Shaping a nanobody against a Bola-like protein

A glutamine on one helix of the target, a Bola-like protein from Kickxellaceae, sits at the heart of this binding site. Acidic residues lie earlier along that helix, and a loop and a strand follow it. Every structure and binding effect here is a computational prediction, with no experimental measurement behind it.

Target sequence: MVTADEIESLIQTNIGDIHKIQIEDVSGGCGSMFNVMIVSDKFKGLMRLKQHKLVHQALGDKMKELHALTLKLYTEEQYQKTVSESAEAADKSQ

Starting nanobody (VHH): EVQLVESGGGLVQAGESLRLSCAASGSLAGARMVGWYRQPPGKQREGVAAIVRDRTINYAESVKGRFAISKANAKNTVYLQMNSLRPEDTAVYYCKVRRGFEYYWGQGTQVTVSS

Computed backbone of the complex, before any changes:
Amino acid sequence: MVTADEIESLIQTNIGDIHKIQIEDVSGGCGSMFNVMIVSDKFKGLMRLKQHKLVHQALGDKMKELHALTLKLYTEEQYQKTVSESAEAADKSQ
Amino acid sequence: EVQLVESGGGLVQAGESLRLSCAASGSLAGARMVGWYRQPPGKQREGVAAIVRDRTINYAESVKGRFAISKANAKNTVYLQMNSLRPEDTAVYYCKVRRGFEYYWGQGTQVTVSS
Repeated sequence: MVTADEIESLIQTNIGDIHKIQIEDVSGGCGSMFNVMIVSDKFKGLMRLKQHKLVHQALGDKMKELHALTLKLYTEEQYQKTVSESAEAADKSQ
Repeated sequence: EVQLVESGGGLVQAGESLRLSCAASGSLAGARMVGWYRQPPGKQREGVAAIVRDRTINYAESVKGRFAISKANAKNTVYLQMNSLRPEDTAVYYCKVRRGFEYYWGQGTQVTVSS
């Protein structure tokens, strides 16, 4: 069983420059399926496959205990664009 | 807002020990994460150690068994005990704290390990 705290500690240690991280256990608390969103400029200039590989390497042996890992990875600039788009969409809805 | 001030850095010889301190201007009891990071000369900042929710501790592979992170809530201070120092441990060391979804960094303290 993997905990969200273990995932965060590994990412904070092995990737480092984390602007934002959100971790959700979607296995009903069983610790086998997670949604993870990470904002870091460590992803800058990397293709998506390499960005995912960086996260898999950061998690190390814990990857073998996971049934599913869904990643949303952003640079700080990319994340700010999602924030702006969400604010614009909410404004139009009201 | 939390202000963080690192201290305890300096020049030491290989094999010696140092203890770094990170004094926080606010309570660390509610901190989601506390950690130490370092920036070696000419390299990107890298993680050293982190404590999440006062329970889960992780160390970079290069420092396991030599460094120990701890947090003293009564003193609002995070520590890094660094034993068996090596020249490759030379870096500016930074303290980082997460409260909620906000991150706070200190200004850094220089550690130089000579051979």

Residues are numbered sequentially along each chain, not by an antibody scheme. The central glutamine is target Q12. All changes are in the nanobody, and each candidate is compared with the working design, the best so far.

Q: CDR2's N58 rests on target S9, L10 and T13. In CDR3, K96 and Y103 hydrogen-bond to target Q12, and also reach G16 and H19 respectively. What does N58S+K96L+Y103L do?

A: It ranks far lower, with no reliable binding arrangement. Lost packing and hydrogen bonds may both contribute, but the changes cannot be separated.

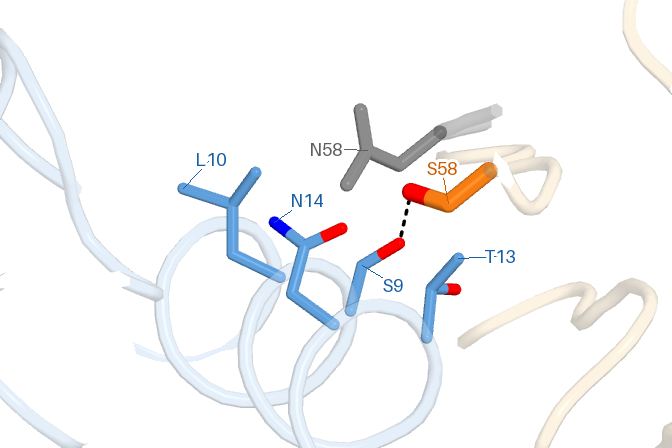
N58S beside target S9, L10 and T13, with the old side chain gray, the new one orange and the target blue. In every panel, a dashed line is a polar contact in that particular model; the text goes by what most predictions agree on, which may be fewer bonds.

Q: In CDR3, R98 forms a salt bridge with target E8, F101 has no lasting contact, and Y103 meets target Q12 and H19. How does R98K+F101H+Y103S fare?

A: The predicted effect is strongly negative, and the complex becomes uncertain. Lysine preserves the charge, so that alone is apparently insufficient in this combination.

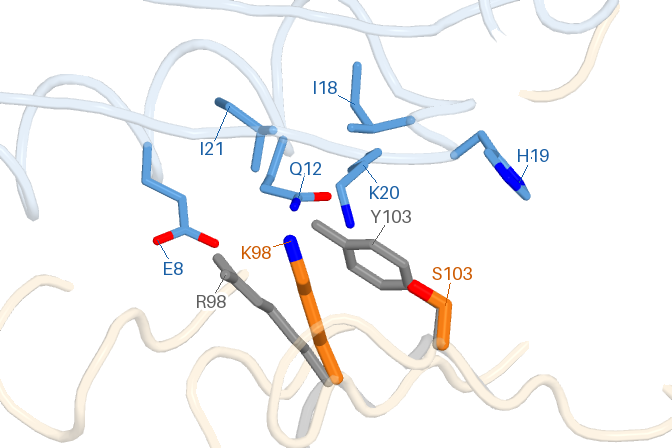
R98K and Y103S, overlaid on the earlier pose, near target E8, Q12 and H19.

Q: CDR1's R32 pairs with target D5 and E8, and R98 with E8. In CDR2, R55 grazes target D5 and N58 lies on the helix. What about R32D+R55K+N58R+R98E?

A: This candidate is expected to be a much weaker binder and finds no dependable placement. Turning two arginines into acids beside an acidic patch probably causes repulsion.

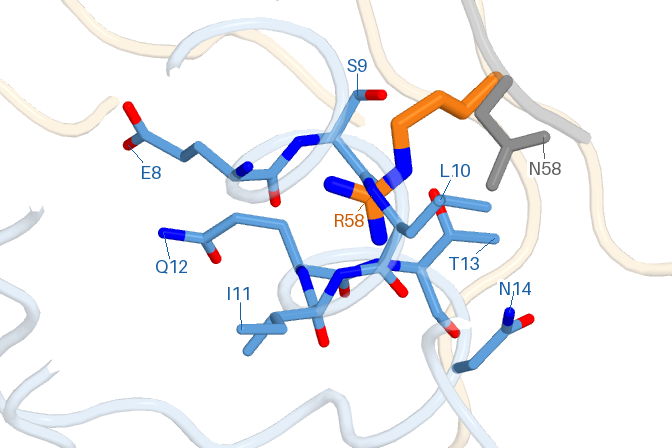
N58R, overlaid on the earlier pose, near target S9, L10 and T13.

Q: M33 in CDR1 packs against target Q12. What happens with M33T?

A: It is predicted to be severely damaging, leaving the binding mode unresolved. Short, branched threonine probably cannot cover the glutamine as flexible methionine does.

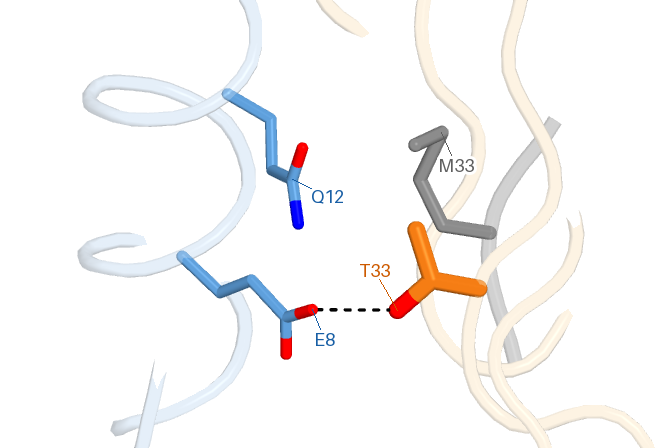
M33T beside target E8 and Q12.

Q: R32 and CDR2's R53 both pair with target D5. Nearby, V52 sits on target D5, E8 and S9, while A50 skims S9, Q12 and T13. How does R32E+A50D+V52D+R53S rank?

A: It ranks far lower, and no convincing complex emerges. The likely trouble is removing positive charges while pressing acids against an already acidic helix.

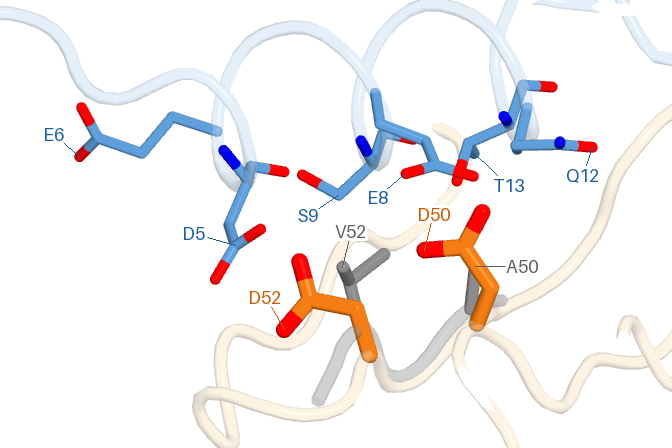
V52D and A50D, overlaid on the earlier pose, near target D5, E8, S9 and Q12.

Q: A50 makes only glancing contact with target S9, Q12 and T13. What does A50V do?

A: The predicted effect is strongly positive, and this becomes the working design. Valine packs against all of those residues, although N58 lets go of target L10. The added methyl groups probably fill a gap over the helix.

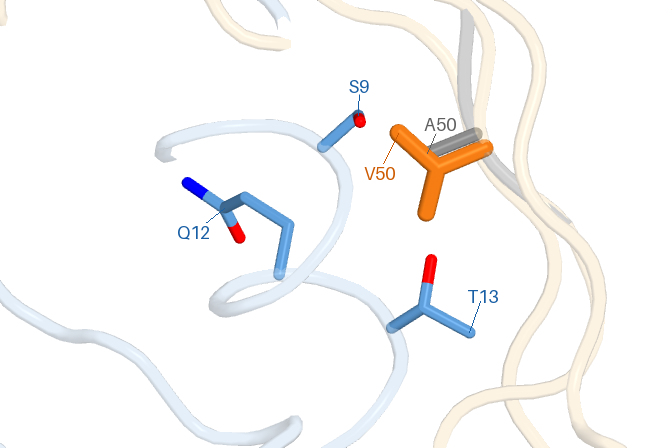
A50V beside target S9, Q12 and T13.

Q: V52 lies against target D5, E8 and S9. What follows from V52T?

A: It is predicted to be very harmful. Threonine loses target E8, and the R32 bridge to E8 and R53 bridge to D5 vanish. Binder D54 gains a backbone hydrogen bond to target D5 but brings a like charge close. Despite the similar shape, a polar hydroxyl here seems to unsettle the loop.

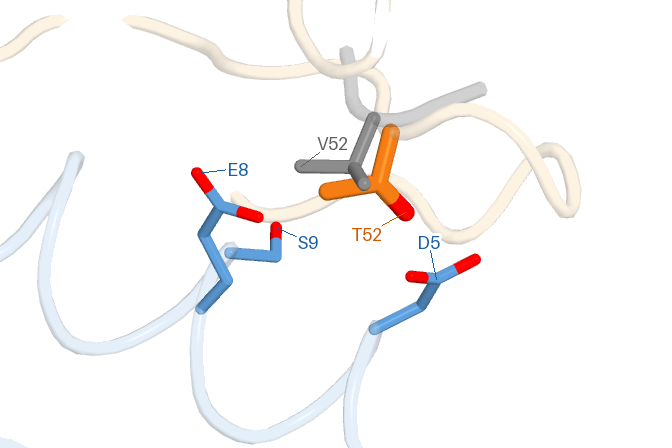
V52T beside target D5, E8 and S9.

Q: V50 covers target S9, Q12 and T13. How does V50L compare?

A: A much weaker binder is expected, with no trustworthy pose. Leucine is also hydrophobic but reaches farther, suggesting that the space is only about valine-sized.

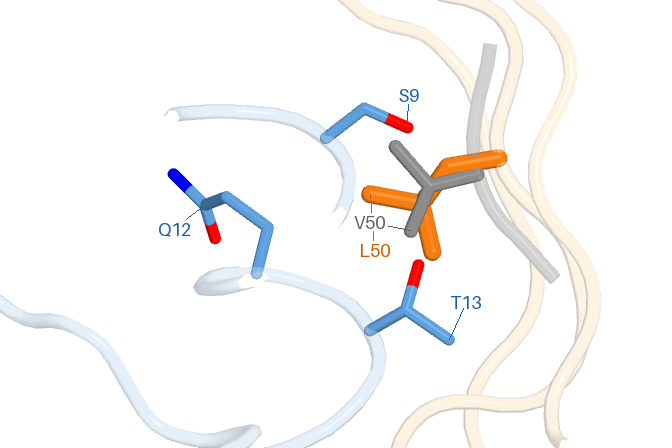
V50L beside target S9, Q12 and T13.

Q: R32 makes salt bridges with target D5 and E8. What is the effect of R32Y?

A: It is predicted to be tolerated, ranking about the same, and is not kept. Tyrosine hydrogen-bonds to target D5 and packs on E8, which may compensate for the missing charge.

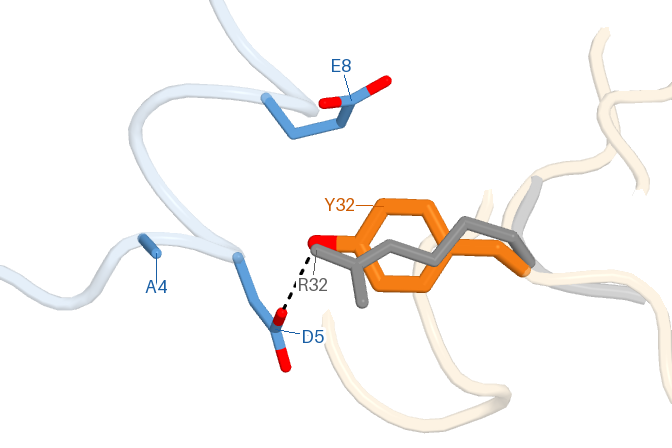
R32Y beside target A4, D5 and E8.

Q: R98 pairs with target E8. What about R98M?

A: The change is predicted to be harmless, with no gain, so R98 stays. Methionine only brushes target Q12, I18 and H19. Binder R32 trades its bridge to target D5 for contacts with E8 and I21, perhaps offsetting the loss. Framework Y37 also drops a hydrogen bond to target Q12, and R45 its bridge to D17.

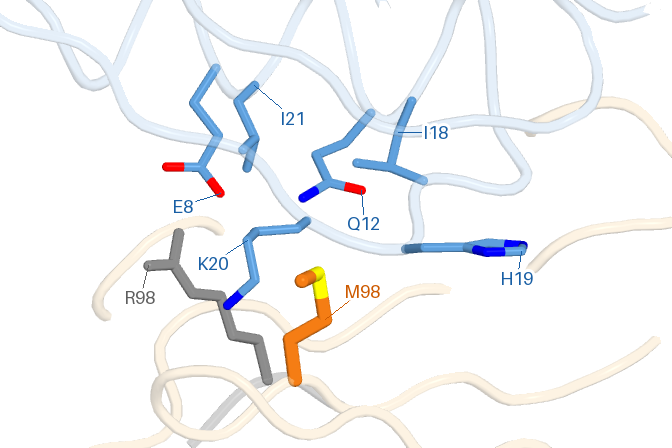
R98M near target E8, Q12, I18 and H19.

Q: R53 bridges to target D5, and CDR2's T56 rests on target D5 and E6. CDR3's R99 and E102 make no persistent contact. How does R53N+T56V+R99E+E102T fare?

A: It ranks higher and becomes the working design. N53 hydrogen-bonds to target D5, V56 preserves the packing, and binder R55 now bridges to D5. E99 and T102 remain unengaged. The reorganization around target D5 may help, but no single change can take the credit.

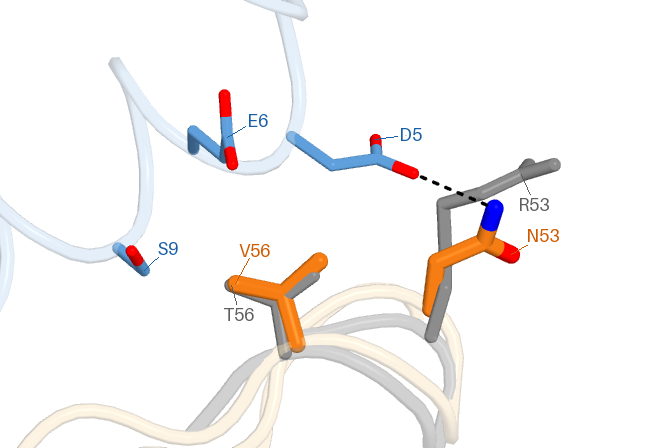
T56V and R53N beside target D5, E6 and S9.

Q: R32 and R98 engage target D5 and E8, V50 sits on target S9 and Q12, and CDR2's Y59 grazes target T13. What does R32I+V50F+Y59P+R98S do?

A: The predicted effect is sharply negative, with no credible docking. Phenylalanine may overfill position 50, proline may distort the backbone, and both arginines' salt bridges are given up.

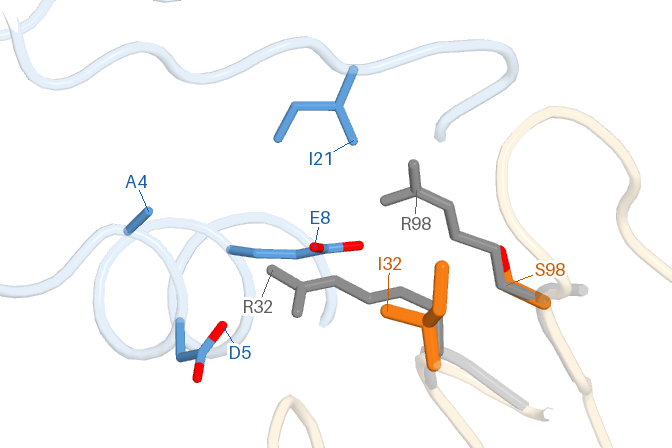
R32I and R98S, overlaid on the earlier pose, near target D5, E8 and I21.

Q: R32 pairs with target D5 and E8, V56 touches target D5 and E6, and Y103 meets target Q12, I18 and H19. What about R32H+V56K+Y103P?

A: It ranks lower. H32 disengages, K56 packs without forming a salt bridge, and P103 retains only target H19. Binder K96 shifts from target G16 to I18, and F101 gains target K20 and Q22. Those gains apparently fail to cover the losses.

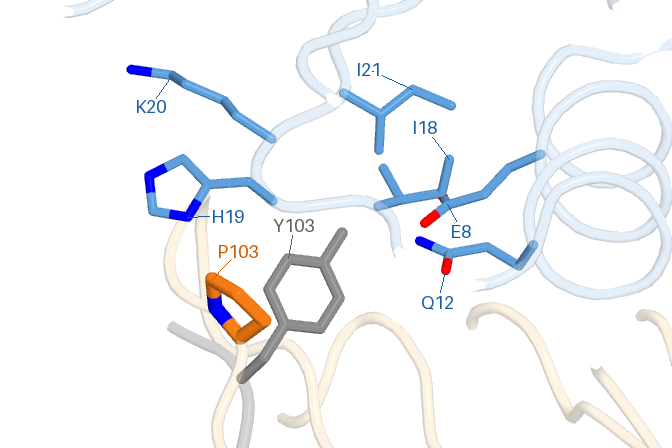
Y103P near target Q12, I18 and H19.

Q: N58 now packs on target S9 and hydrogen-bonds to T13. What happens with N58W?

A: It is predicted to be highly damaging, and the nanobody's placement becomes doubtful. Tryptophan is probably too bulky to lie this close to the helix.

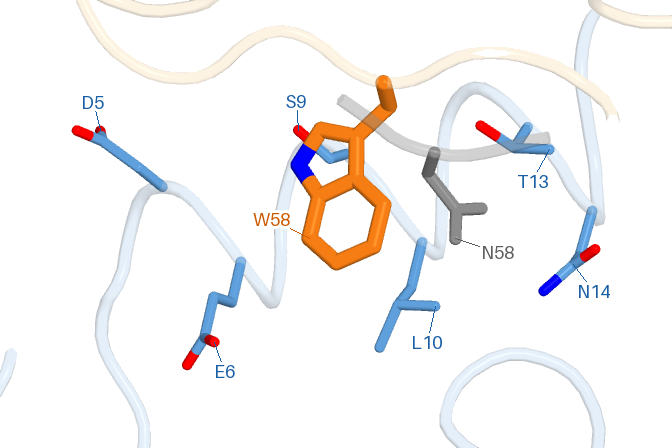
N58W beside target S9, L10 and T13.

Q: V50 covers target S9 and Q12, while N53 and N58 hydrogen-bond to target D5 and T13 respectively. How does V50L+N53I+N58L compare?

A: This is expected to be a far weaker binder, lacking a settled pose. V50L was already very harmful alone, and the other replacements cannot make the asparagines' side-chain hydrogen bonds.

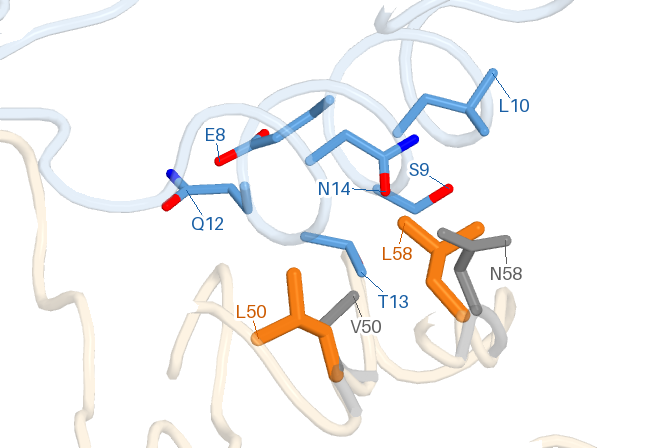
N58L and V50L, overlaid on the earlier pose, near target S9, Q12 and T13.

Q: V50 and V52 lie on the target helix around S9, while R55 bridges to target D5 and R98 to E8. What follows from V50D+V52Q+R55A+R98L?

A: The candidate ranks much lower and yields no reliable complex. Polar groups replacing snug valines are a plausible cause, alongside the lost positive charges.

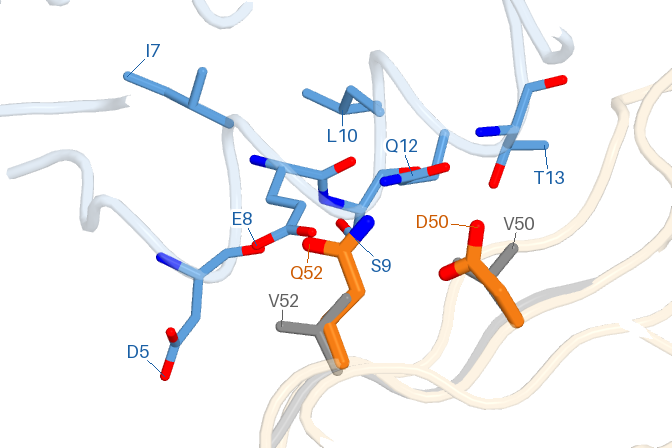
V52Q and V50D, overlaid on the earlier pose, near target D5, E8, S9 and Q12.

Q: R98 still pairs with target E8. What does R98H do?

A: It is predicted to be harmful. Histidine hardly reaches target E8, and binder R32 loses its bridge to target D5, though framework G47 gains a backbone bond to target T13. Methionine was tolerated in an earlier background, so lost charge is probably not the whole explanation.

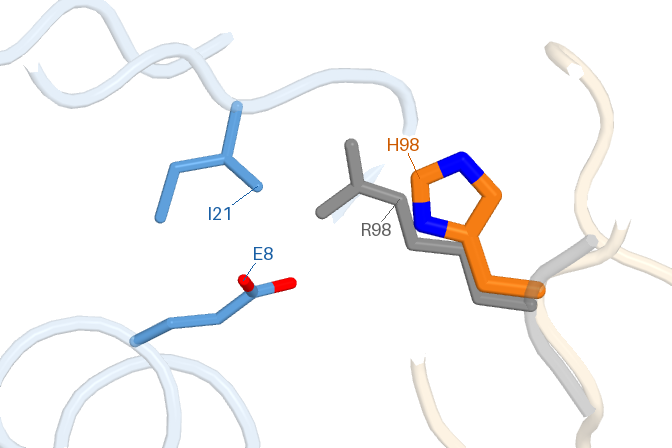
R98H beside target E8 and I21.

Q: CDR1's G30 has no stable contact. K96 hydrogen-bonds to target Q12 and the G16 backbone, while Y103 bonds to Q12 and lies on I18 and H19. How does G30N+K96G+Y103A fare?

A: It is predicted to be advantageous and becomes the working design. N30 and G96 stay unengaged, but A103 packs on target H19 and pairs with it backbone to backbone. Binder M33 and R98 add packing on target E8, and N58 on T13, while R32 loses its E8 bridge and Y37 some contact with Q12. Smaller side chains may let CDR3 approach the strand, though the changes are not isolated.

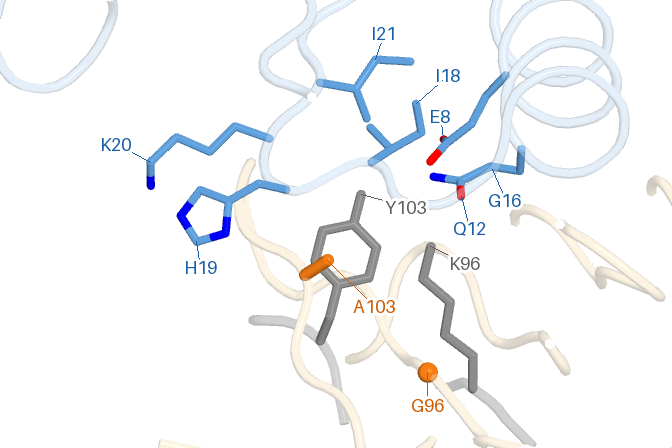
Y103A and K96G near target Q12, G16, I18 and H19.

Q: Y59 only skims target T13. What is the effect of Y59E?

A: The predicted effect is neutral, and Y59 stays. Glutamate makes the same faint contact, suggesting a peripheral position, while framework W105 picks up target H19.

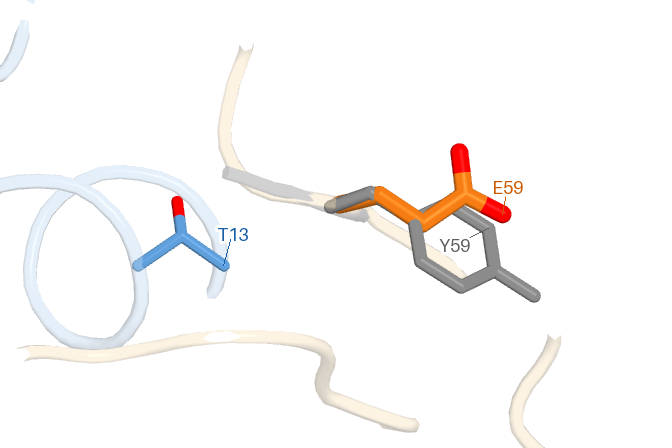
Y59E beside target T13.

The best design carries G30N+A50V+R53N+T56V+K96G+R99E+E102T+Y103A. It ranks far higher than the start, and its interface is predicted with confidence.

Final sequence: EVQLVESGGGLVQAGESLRLSCAASGSLANARMVGWYRQPPGKQREGVAVIVNDRVINYAESVKGRFAISKANAKNTVYLQMNSLRPEDTAVYYCGVREGFTAYWGQGTQVTVSS

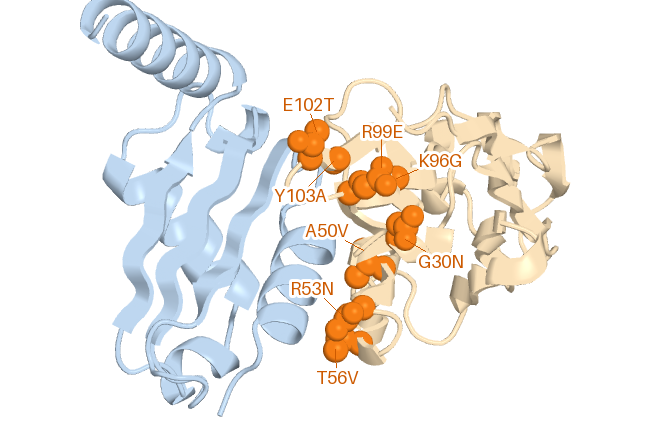
The whole final complex, with the target pale blue, the binder pale orange and side chains that differ from the start as orange spheres.

The predictions favor closely fitted hydrophobic side chains over the target helix: methionine at binder position 33 against E8 and Q12, valine at 50 against S9, Q12 and T13, and valine at 52 against D5, E8 and S9. Compact, polar N58 suits target T13.

At the acidic end, they favor hydrogen-bond donors or positive charges, with binder R32 and N53 facing target D5 and R98 facing E8. Individual salt bridges appear replaceable, since R32Y and R98M are each tolerated.

Beyond the helix, the favored design has small residues at 96 and 103, with the backbones of binder F101 and A103 pairing with target I21 and H19. Framework Y37 holds target Q12, while R45 and W105 hold D17.

The predictions argue against threonine at 33 or 52, anything as large as leucine at 50, tryptophan at 58, histidine at 98, and combinations that put acids opposite target D5 and E8.